The target is phosphoglycerate dehydrogenase from Corynebacterium, or possibly one domain of it. The binding site consists mostly of loops, along with a short helical stretch, and mixes charged side chains with nonpolar patches.

Target sequence: MKYAIEPKPWEETIAVLDAAGFERTALSDASFLIYTGDGTDFPDPLPENIGFVQIPSAGVDHVLDAMKDSAVPWSNAAGVYDNTVAESTIALLLAQLHAHRRVNGTFDSYADMEAHTSYLYDDKTVAIIGAGGIGKRLISMLSGFGPRIIAVNRSGNPVEGADETYPISQVEKVWPKADYFVLIAPLTPATRHMVDAEAFTQMPNHAVVVNVGRGPLIKTEDLVAALEAGEIAGAALDVTDPEPLPEEHPLWQDKRVVITPHIANTQRSVREKIGAHTVKVAKAFAAGEQLPTLVDPKAGY

The starting design is a helical minibinder of 76 residues: GMTTVEQIMELLDKMDLVDALELARENVPDPEGDFKQDLDMMGTREEAMELIEDWLEAMPEDELQEILEAAEEKLS

This is the structural model for those sequences.
């Protein structure tokens, strides 16, 4: 089966499709299009030989105009990156718990690391703030470690694998109930700064907060104050507010804080994952089956 | 009865997806781009509608009334 990938010919994506037996061609000869643009350069008109369009994002806001007039089915990337972000979340949490910021290049770090190393096991509680796709994958992965799980989602409806579930409107009830807090909720007016000074004072002193959602979920100056006061034990942040975090910011120097530069879902991983996903979609298309991540311009997802 | 937000969401549920997203994009105040960024991460209609509702619930009633009128006009 022949495909085009435009405008950016991501090498990682091409390698995955080539390995699966697909042939990259010009748009005019292709059976499907992997569209890697921002919506401003979508082919107009789309050639009649194209049977579906694949995009690398879950949402479609950036391609609404192109999709609105489209005569072919589209496929998004809903769920495609959930495992990567969930794994990165575990990596961040464990790096903080195991005192990896206290490594100093010698075994002289032993006493400092021994004093500050803790473990994730059955008598700990992890709160997942934002139990959507990523959150559910994280809950499944955490089952191997055996913590108690509190889930927070919009509705408060039970989540598989969670021992308790709360609606986001009642998140304040969760702060005193967990040891570790994972933030993967969307940023809304209600969730902006939801982790503030009041939240930190309700948490146990050994609490660790992990943010892989959006930076403004945490009020940054309140995090700094909570750490200084000993109200929580640490943080692990893939996102910050502001972003980038200024080089002189005190969080960079705090050994209780792990910071990664917004890499929970790396560009290389995205390009490989969308390649693998597109192989599945193209096989379904060739078989005349419903596309796994179909987006109907009229009915929607 | 129904709040203004609930009335808006009921009308959005009757629209084609692209019309509902376009109306939300045009009417939800988004000076920092946060709504747009998170909306483009929503991979189902249900997720997108929930995000829209959460943002609408923070808006003043007079602005909500303007959105309600725009939604009614789009369906008329």
């Amino acid at each position: 089966m022949k495909y085009a990938i435009e405008p950016k010919p991501w090498e990682e994506t091409i390698a995955v499709l080539d390995a699966a037996g697909f042939e990259r061609t010009a748009l005019s000869d292709a059976s499907f299009l992997i569209y890697t643009g921002d919506g401003t350069d979508f082919p107009d008109p789309l050639p009649e030989n194209i049977g579906f369009v694949q995009i690398p994002s879950a949402g479609v806001d950036h391609v609404l105009d192109a999709m609105k007039d489209s005569a072919v089915p589209w496929s998004n990337a809903a769920g495609v990156y959930d495992n990567t972000v969930a794994e990165s979340t575990i990596a961040l949490l464990l790096a903080q718990l195991h005192a990896h910021r206290r490594v100093n290049g010698t075994f002289d770090s032993y006493a400092d690391m021994e004093a500050h190393t803790s473990y994730l096991y059955d008598d700990k509680t992890v709160a997942i703030i934002g139990a959507g796709g990523i959150g559910k994958r994280l809950i499944s992965m955490l089952s191997g470690f055996g913590p108690r799980i509190i889930a927070v989602n919009r509705s408060g409806n039970p989540v598989e694998g969670a021992d308790e579930t709360y609606p986001i409107s009642q998140v304040e009830k969760v702060w005193p109930k967990a040891d570790y807090f994972v933030l993967i909720a969307p940023l809304t007016p209600a969730t902006r700064h939801m982790v503030d000074a009041e939240a930190f004072t309700q948490m146990p002193n050994h609490a660790v907060v992990v943010n892989v959602g959006r930076g403004p979920l945490i009020k940054t100056e309140d995090l700094v104050a909570a750490l200084e006061a000993g109200e929580i034990a640490g943080a692990a942040l893939d996102v910050t507010d502001p972003e980038p975090l200024p080089e002189e910011h005190p969080l960079w120097q705090d050994k209780r804080v792990v910071i990664t530069p917004h890499i929970a879902n790396t560009q290389r991983s995205v390009r490989e994952k969308i390649g693998a996903h597109t192989v599945k979609v193209a096989k379904a298309f060739a078989a005349g089956e419903q596309l796994p991540t179909l987006v109907d311009p009229k009915a929607g997802y | 009865g129904m709040t203004t937000v609930e009335q808006i969401m009921e009308l959005l549920d009757k629209m084609d997806l692209v019309d509902a997203l376009e109306l939300a994009r045009e009417n939800v105040p988004d000076p920092e781009g946060d709504f747009k960024q998170d909306l483009d991460m929503m991979g189902t209609r249900e997720e997108a509608m929930e995000l829209i509702e959460d943002w609408l619930e923070a808006m003043p009633e007079d602005e909500l009334q303007e959105i309600l009128e725009a939604a009614e006009e789009k369906l008329s």

None of these binders has been made or tested, so all structures and binding effects are predictions. Each design is built from, and compared with, the best one so far, called the incumbent.

## Position 58

What happens when the binder's fourth helix takes A to F at position 58? Predicted binding is weaker. The alanine rests against target P189, and the ring reaches A190 as well. Elsewhere, however, binder D40 loses hydrogen bonds to the backbone of target V60 and D61, so the added bulk may shift how the binder sits.

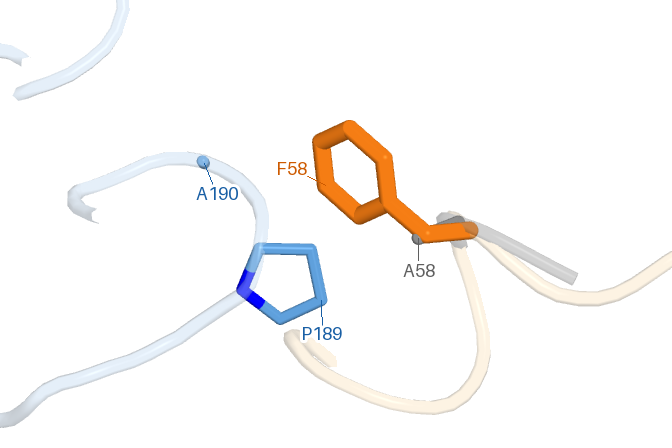
A to F at position 58 near target P189 and A190, with the old side chain gray, the new one orange and target residues blue. The close-ups each come from a single predicted structure, whose polar contacts are dashed; the description keeps to bonds found in a majority of the models.

## Positions 18 and 22

How does the second helix respond to V to I at position 18 with E to D at position 22? Predicted binding is far weaker. In the incumbent, V18 nestles against target L64, K68 and P297, while E22 forms a salt bridge with target K68. The new design yields no reliable bound structure, and neither change can be singled out.

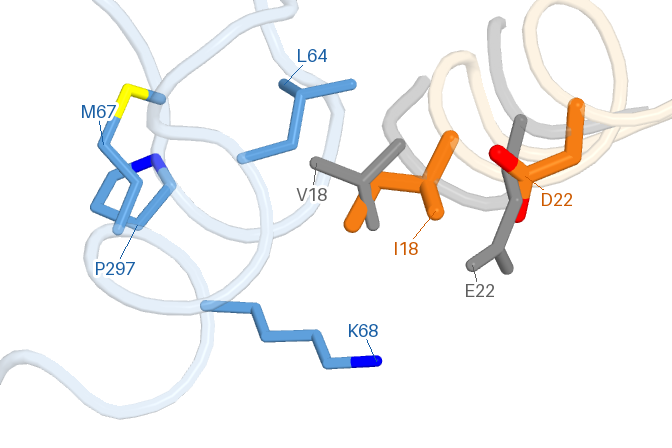
V to I at position 18 and E to D at position 22, with target L64, M67, K68 and P297.

## Position 43

What comes of G to R at position 43, in a binder loop? The result is much weaker predicted binding. The glycine's backbone hydrogen-bonds to target N76, whereas the arginine design cannot be placed with confidence. The loop may need glycine's flexibility or lack room for a long side chain.

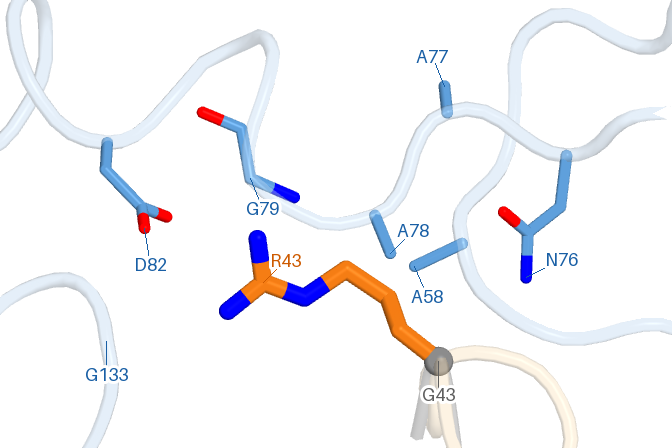
G to R at position 43, overlaid on the earlier design's pose near target N76, A77 and A78.

## Position 18

What about V to A at position 18, in the second helix? Binding is predicted to be weaker. Alanine still touches target L64 and K68, but trades valine's packing against P297 for a backbone hydrogen bond. Binder D40 also loses bonds to the target backbone. Valine probably fills this spot better.

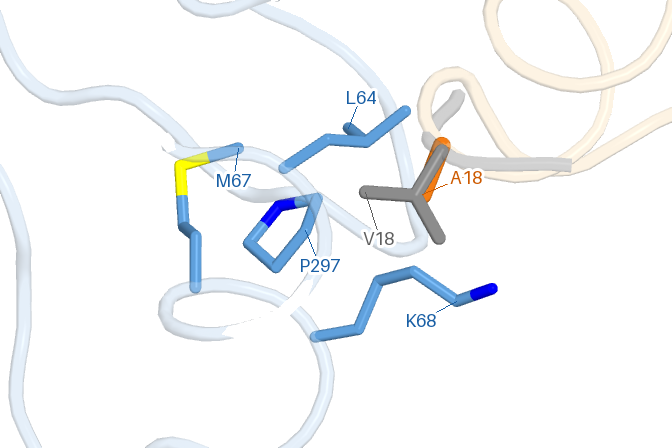
V to A at position 18, with target L64, M67, K68 and P297.

## Position 16

What does D to E at position 16 do in the loop before the second helix? Predicted binding is about the same. Either acid lies against target K298. Binder L17 and R45 lose hydrogen bonds to the target backbone while R45 gains contact with target Y301, with little net effect. The starting design remains the incumbent.

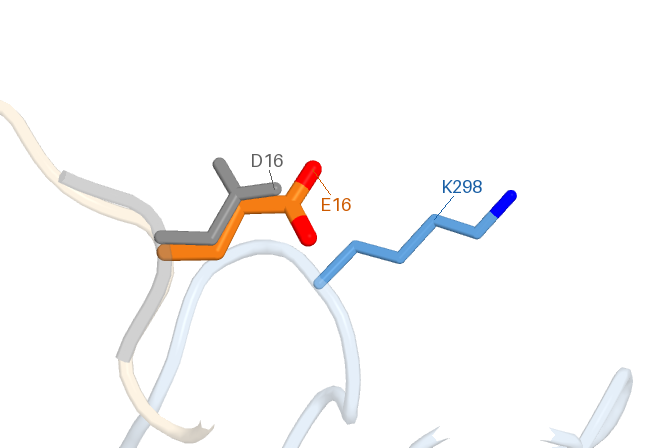
D to E at position 16, beside target K298.

## Position 40

How does D to R at position 40, in the third helix, fare? Predicted binding is stronger, and this design becomes the incumbent. The aspartate hydrogen-bonds to the backbone of target V60, D61 and H62, but puts a negative charge beside D61. Arginine gives up those bonds, keeps the ones to target G59 and the H62 side chain, reaches S57 and forms a salt bridge with D61. The charge match likely explains the gain.

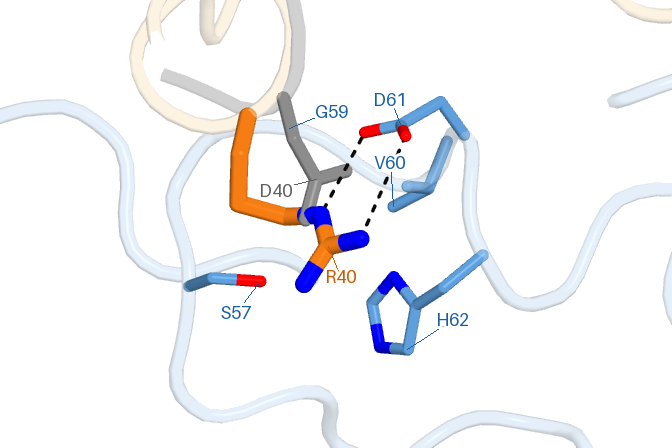
D to R at position 40, with target S57, G59, V60, D61 and H62.

## Position 21

What follows from L to F at position 21, in the second helix? Predicted binding becomes far weaker. Leucine packs against target L64, and the ring adds D61 and Y301. Yet binder V18 loses contact with target M67, and binder W55 loses its hydrogen bond to the backbone of target L187. The larger side chain may push the binder out of alignment.

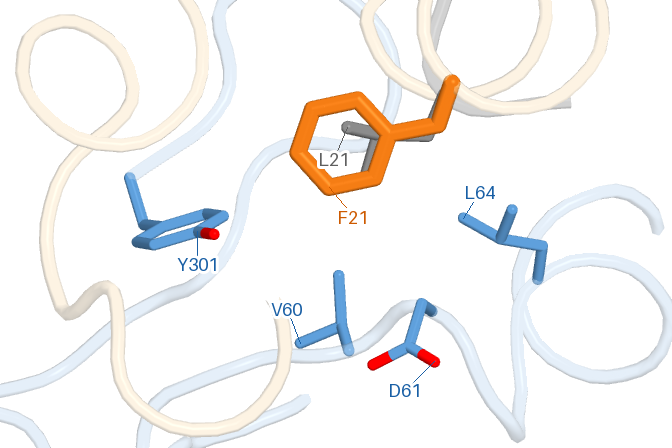
L to F at position 21, with target V60, D61, L64 and Y301.

## Position 42

What is the effect of M to A at position 42, in the loop after the third helix? Predicted binding is much weaker. Methionine only grazes target A58, G59 and P186. The alanine design gains a backbone hydrogen bond to target Y301 but loses the bond from binder W55 to target L187. These contacts hardly explain so large a loss; methionine may support the binder's own shape.

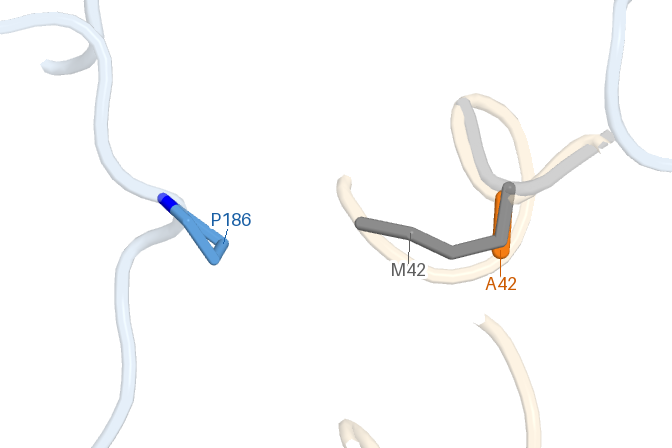
M to A at position 42, near target P186.

## Positions 17 and 22

What if the second helix takes L to Y at position 17 and E to K at position 22? The pair gives stronger predicted binding, and both changes are carried forward. Where leucine only brushes the target's C-terminal loop, tyrosine lies against V295, K298, A299 and G300, with backbone hydrogen bonds to P297 and K298. Lysine turns a repulsion from target D65 into a salt bridge, while binder D19 takes over E22's pairing with target K68. Either change, or both, could be responsible.

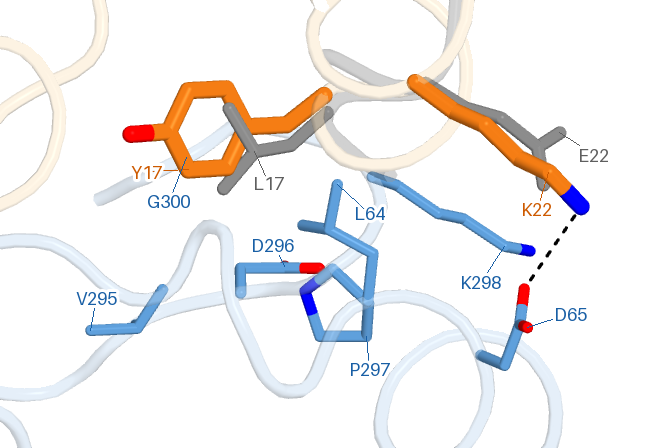
L to Y at position 17 and E to K at position 22, with target D65, V295, P297, K298 and G300.

## Position 16

With Y17, K22 and R40 in place, what does the loop change D to E at position 16 do? It leaves predicted binding essentially unchanged. The longer acid keeps its contact with target K298 and adds a salt bridge to K68. That bridge may add little because binder D19 already pairs with the same lysine. D16 stays.

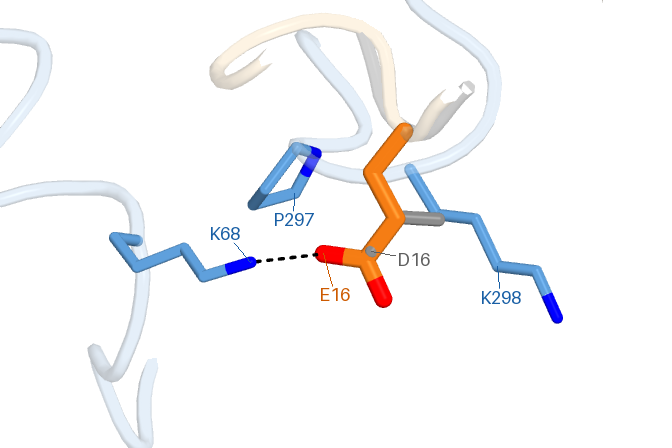
D to E at position 16, with target K68, P297 and K298.

## Positions 22 and 54

How do K to M at position 22 and D to E at position 54 work together? Binding is predicted to be far weaker. Methionine packs against target L64, D65 and K68 but cannot form lysine's salt bridge with D65. In the fourth helix, E54 still touches target R154 and T188 but loses the bridge to R154. Both losses are plausible causes.

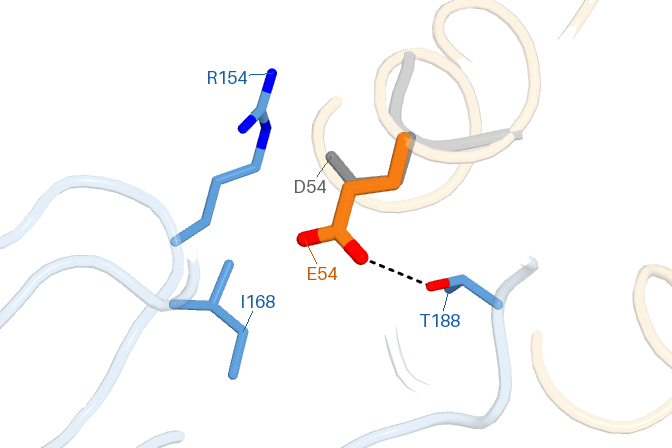
D to E at position 54, with target R154, I168 and T188.

## Positions 22 and 40

What results from K to E at position 22 with R to D at position 40? Restoring these starting residues makes predicted binding much weaker. E22 regains a bridge to target K68, but the bridges to target D65 and D61 both give way to like-charge neighbors. D40 also lacks arginine's contacts with target S57 and H62. This patch appears to prefer positive partners, though the two effects cannot be separated here.

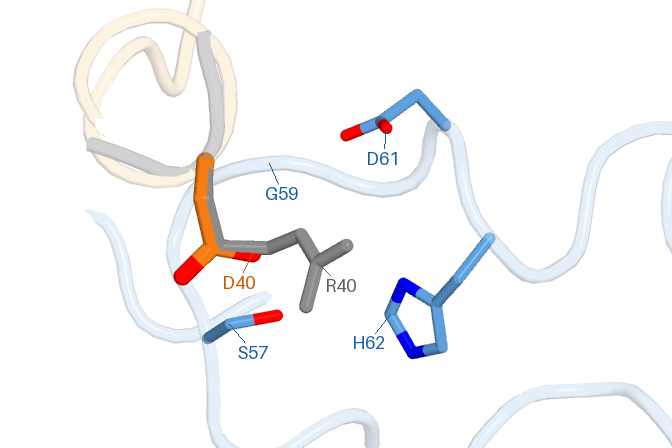
R to D at position 40, with target S57, G59, D61 and H62.

## Position 37

What does Q to K at position 37 bring to the third helix? Predicted binding holds about level, so Q37 stays. Glutamine packs against and hydrogen-bonds to target R214, whereas lysine bonds to it only through its backbone. Binder D34 also loses its salt bridge to R214, suggesting that these contacts are dispensable.

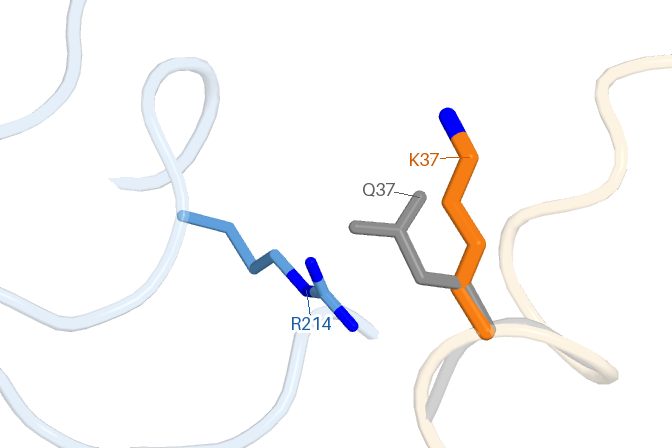
Q to K at position 37, beside target R214.

## Position 38

And D to E at position 38, in the same helix? Predicted binding is stronger, making this the incumbent. Glutamate keeps aspartate's salt bridge to target R214, contact with P186 and hydrogen bond to the L187 backbone, and now packs against L187 too. Its extra reach seems to outweigh the loss of bonds from binder D34 and Q37 to R214.

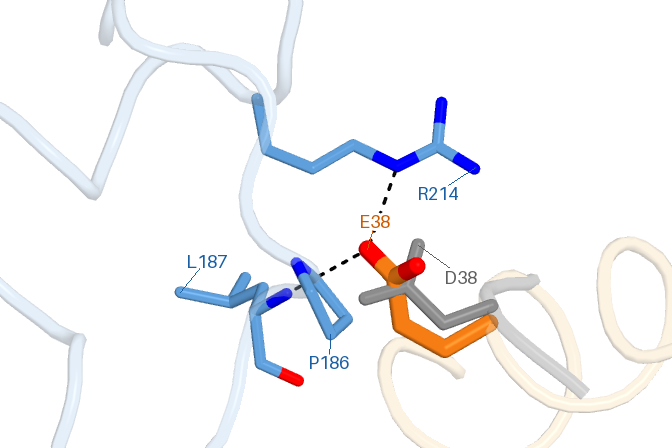
D to E at position 38, with target P186, L187 and R214.

## Positions 38 and 44

What happens with E to Q at position 38 and T to Q at position 44? This design has far weaker predicted binding. Neutral Q38 keeps the contacts with target P186 and L187 but loses the salt bridge to R214. Loop position 44 only skims target G300 with either side chain. The missing charge is the likelier cause, though neither change is tried alone.

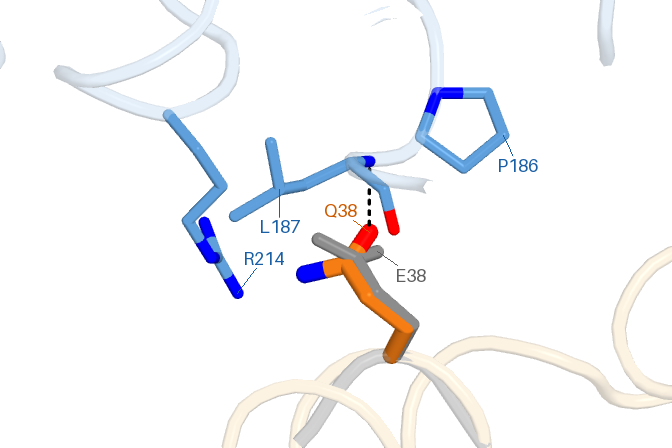
E to Q at position 38, with target P186, L187 and R214.

## What the target wants

The best design carries L to Y at position 17, E to K at position 22, D to E at position 38 and D to R at position 40. Its predicted binding is far stronger than the starting design's.

Its sequence is: GMTTVEQIMELLDKMDYVDALKLARENVPDPEGDFKQELRMMGTREEAMELIEDWLEAMPEDELQEILEAAEEKLS

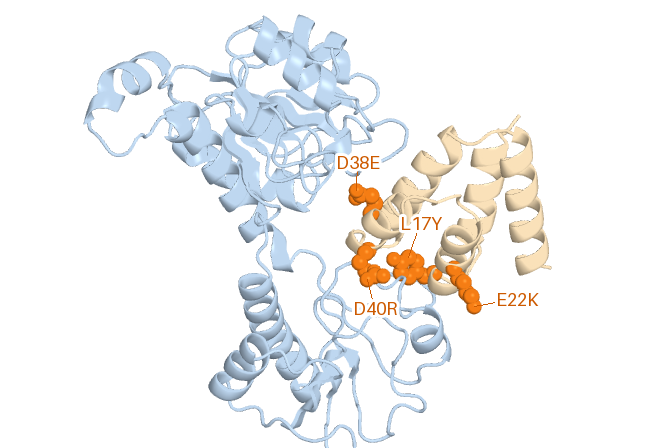
The final complex, with the target pale blue, the binder pale orange and side chains that differ from the start as orange spheres.

The predictions favor matched charges: binder R40 beside target D61, and binder E38 reaching target R214. With less certainty, since they are changed only in pairs, they favor binder K22 facing target D65, D54 facing target R154, and an aromatic Y17 along the target's C-terminal loop.

Around target L64, the predictions favor medium-sized nonpolar side chains, binder V18 and L21. They also favor keeping M42 and G43 in the binder's loop and a small residue at position 58, while positions 16 and 37 tolerate the changes tried. They argue against acids facing target D61 and D65, against giving up the bridges to R154 and R214, and against bulkier side chains at binder positions 21, 43 and 58.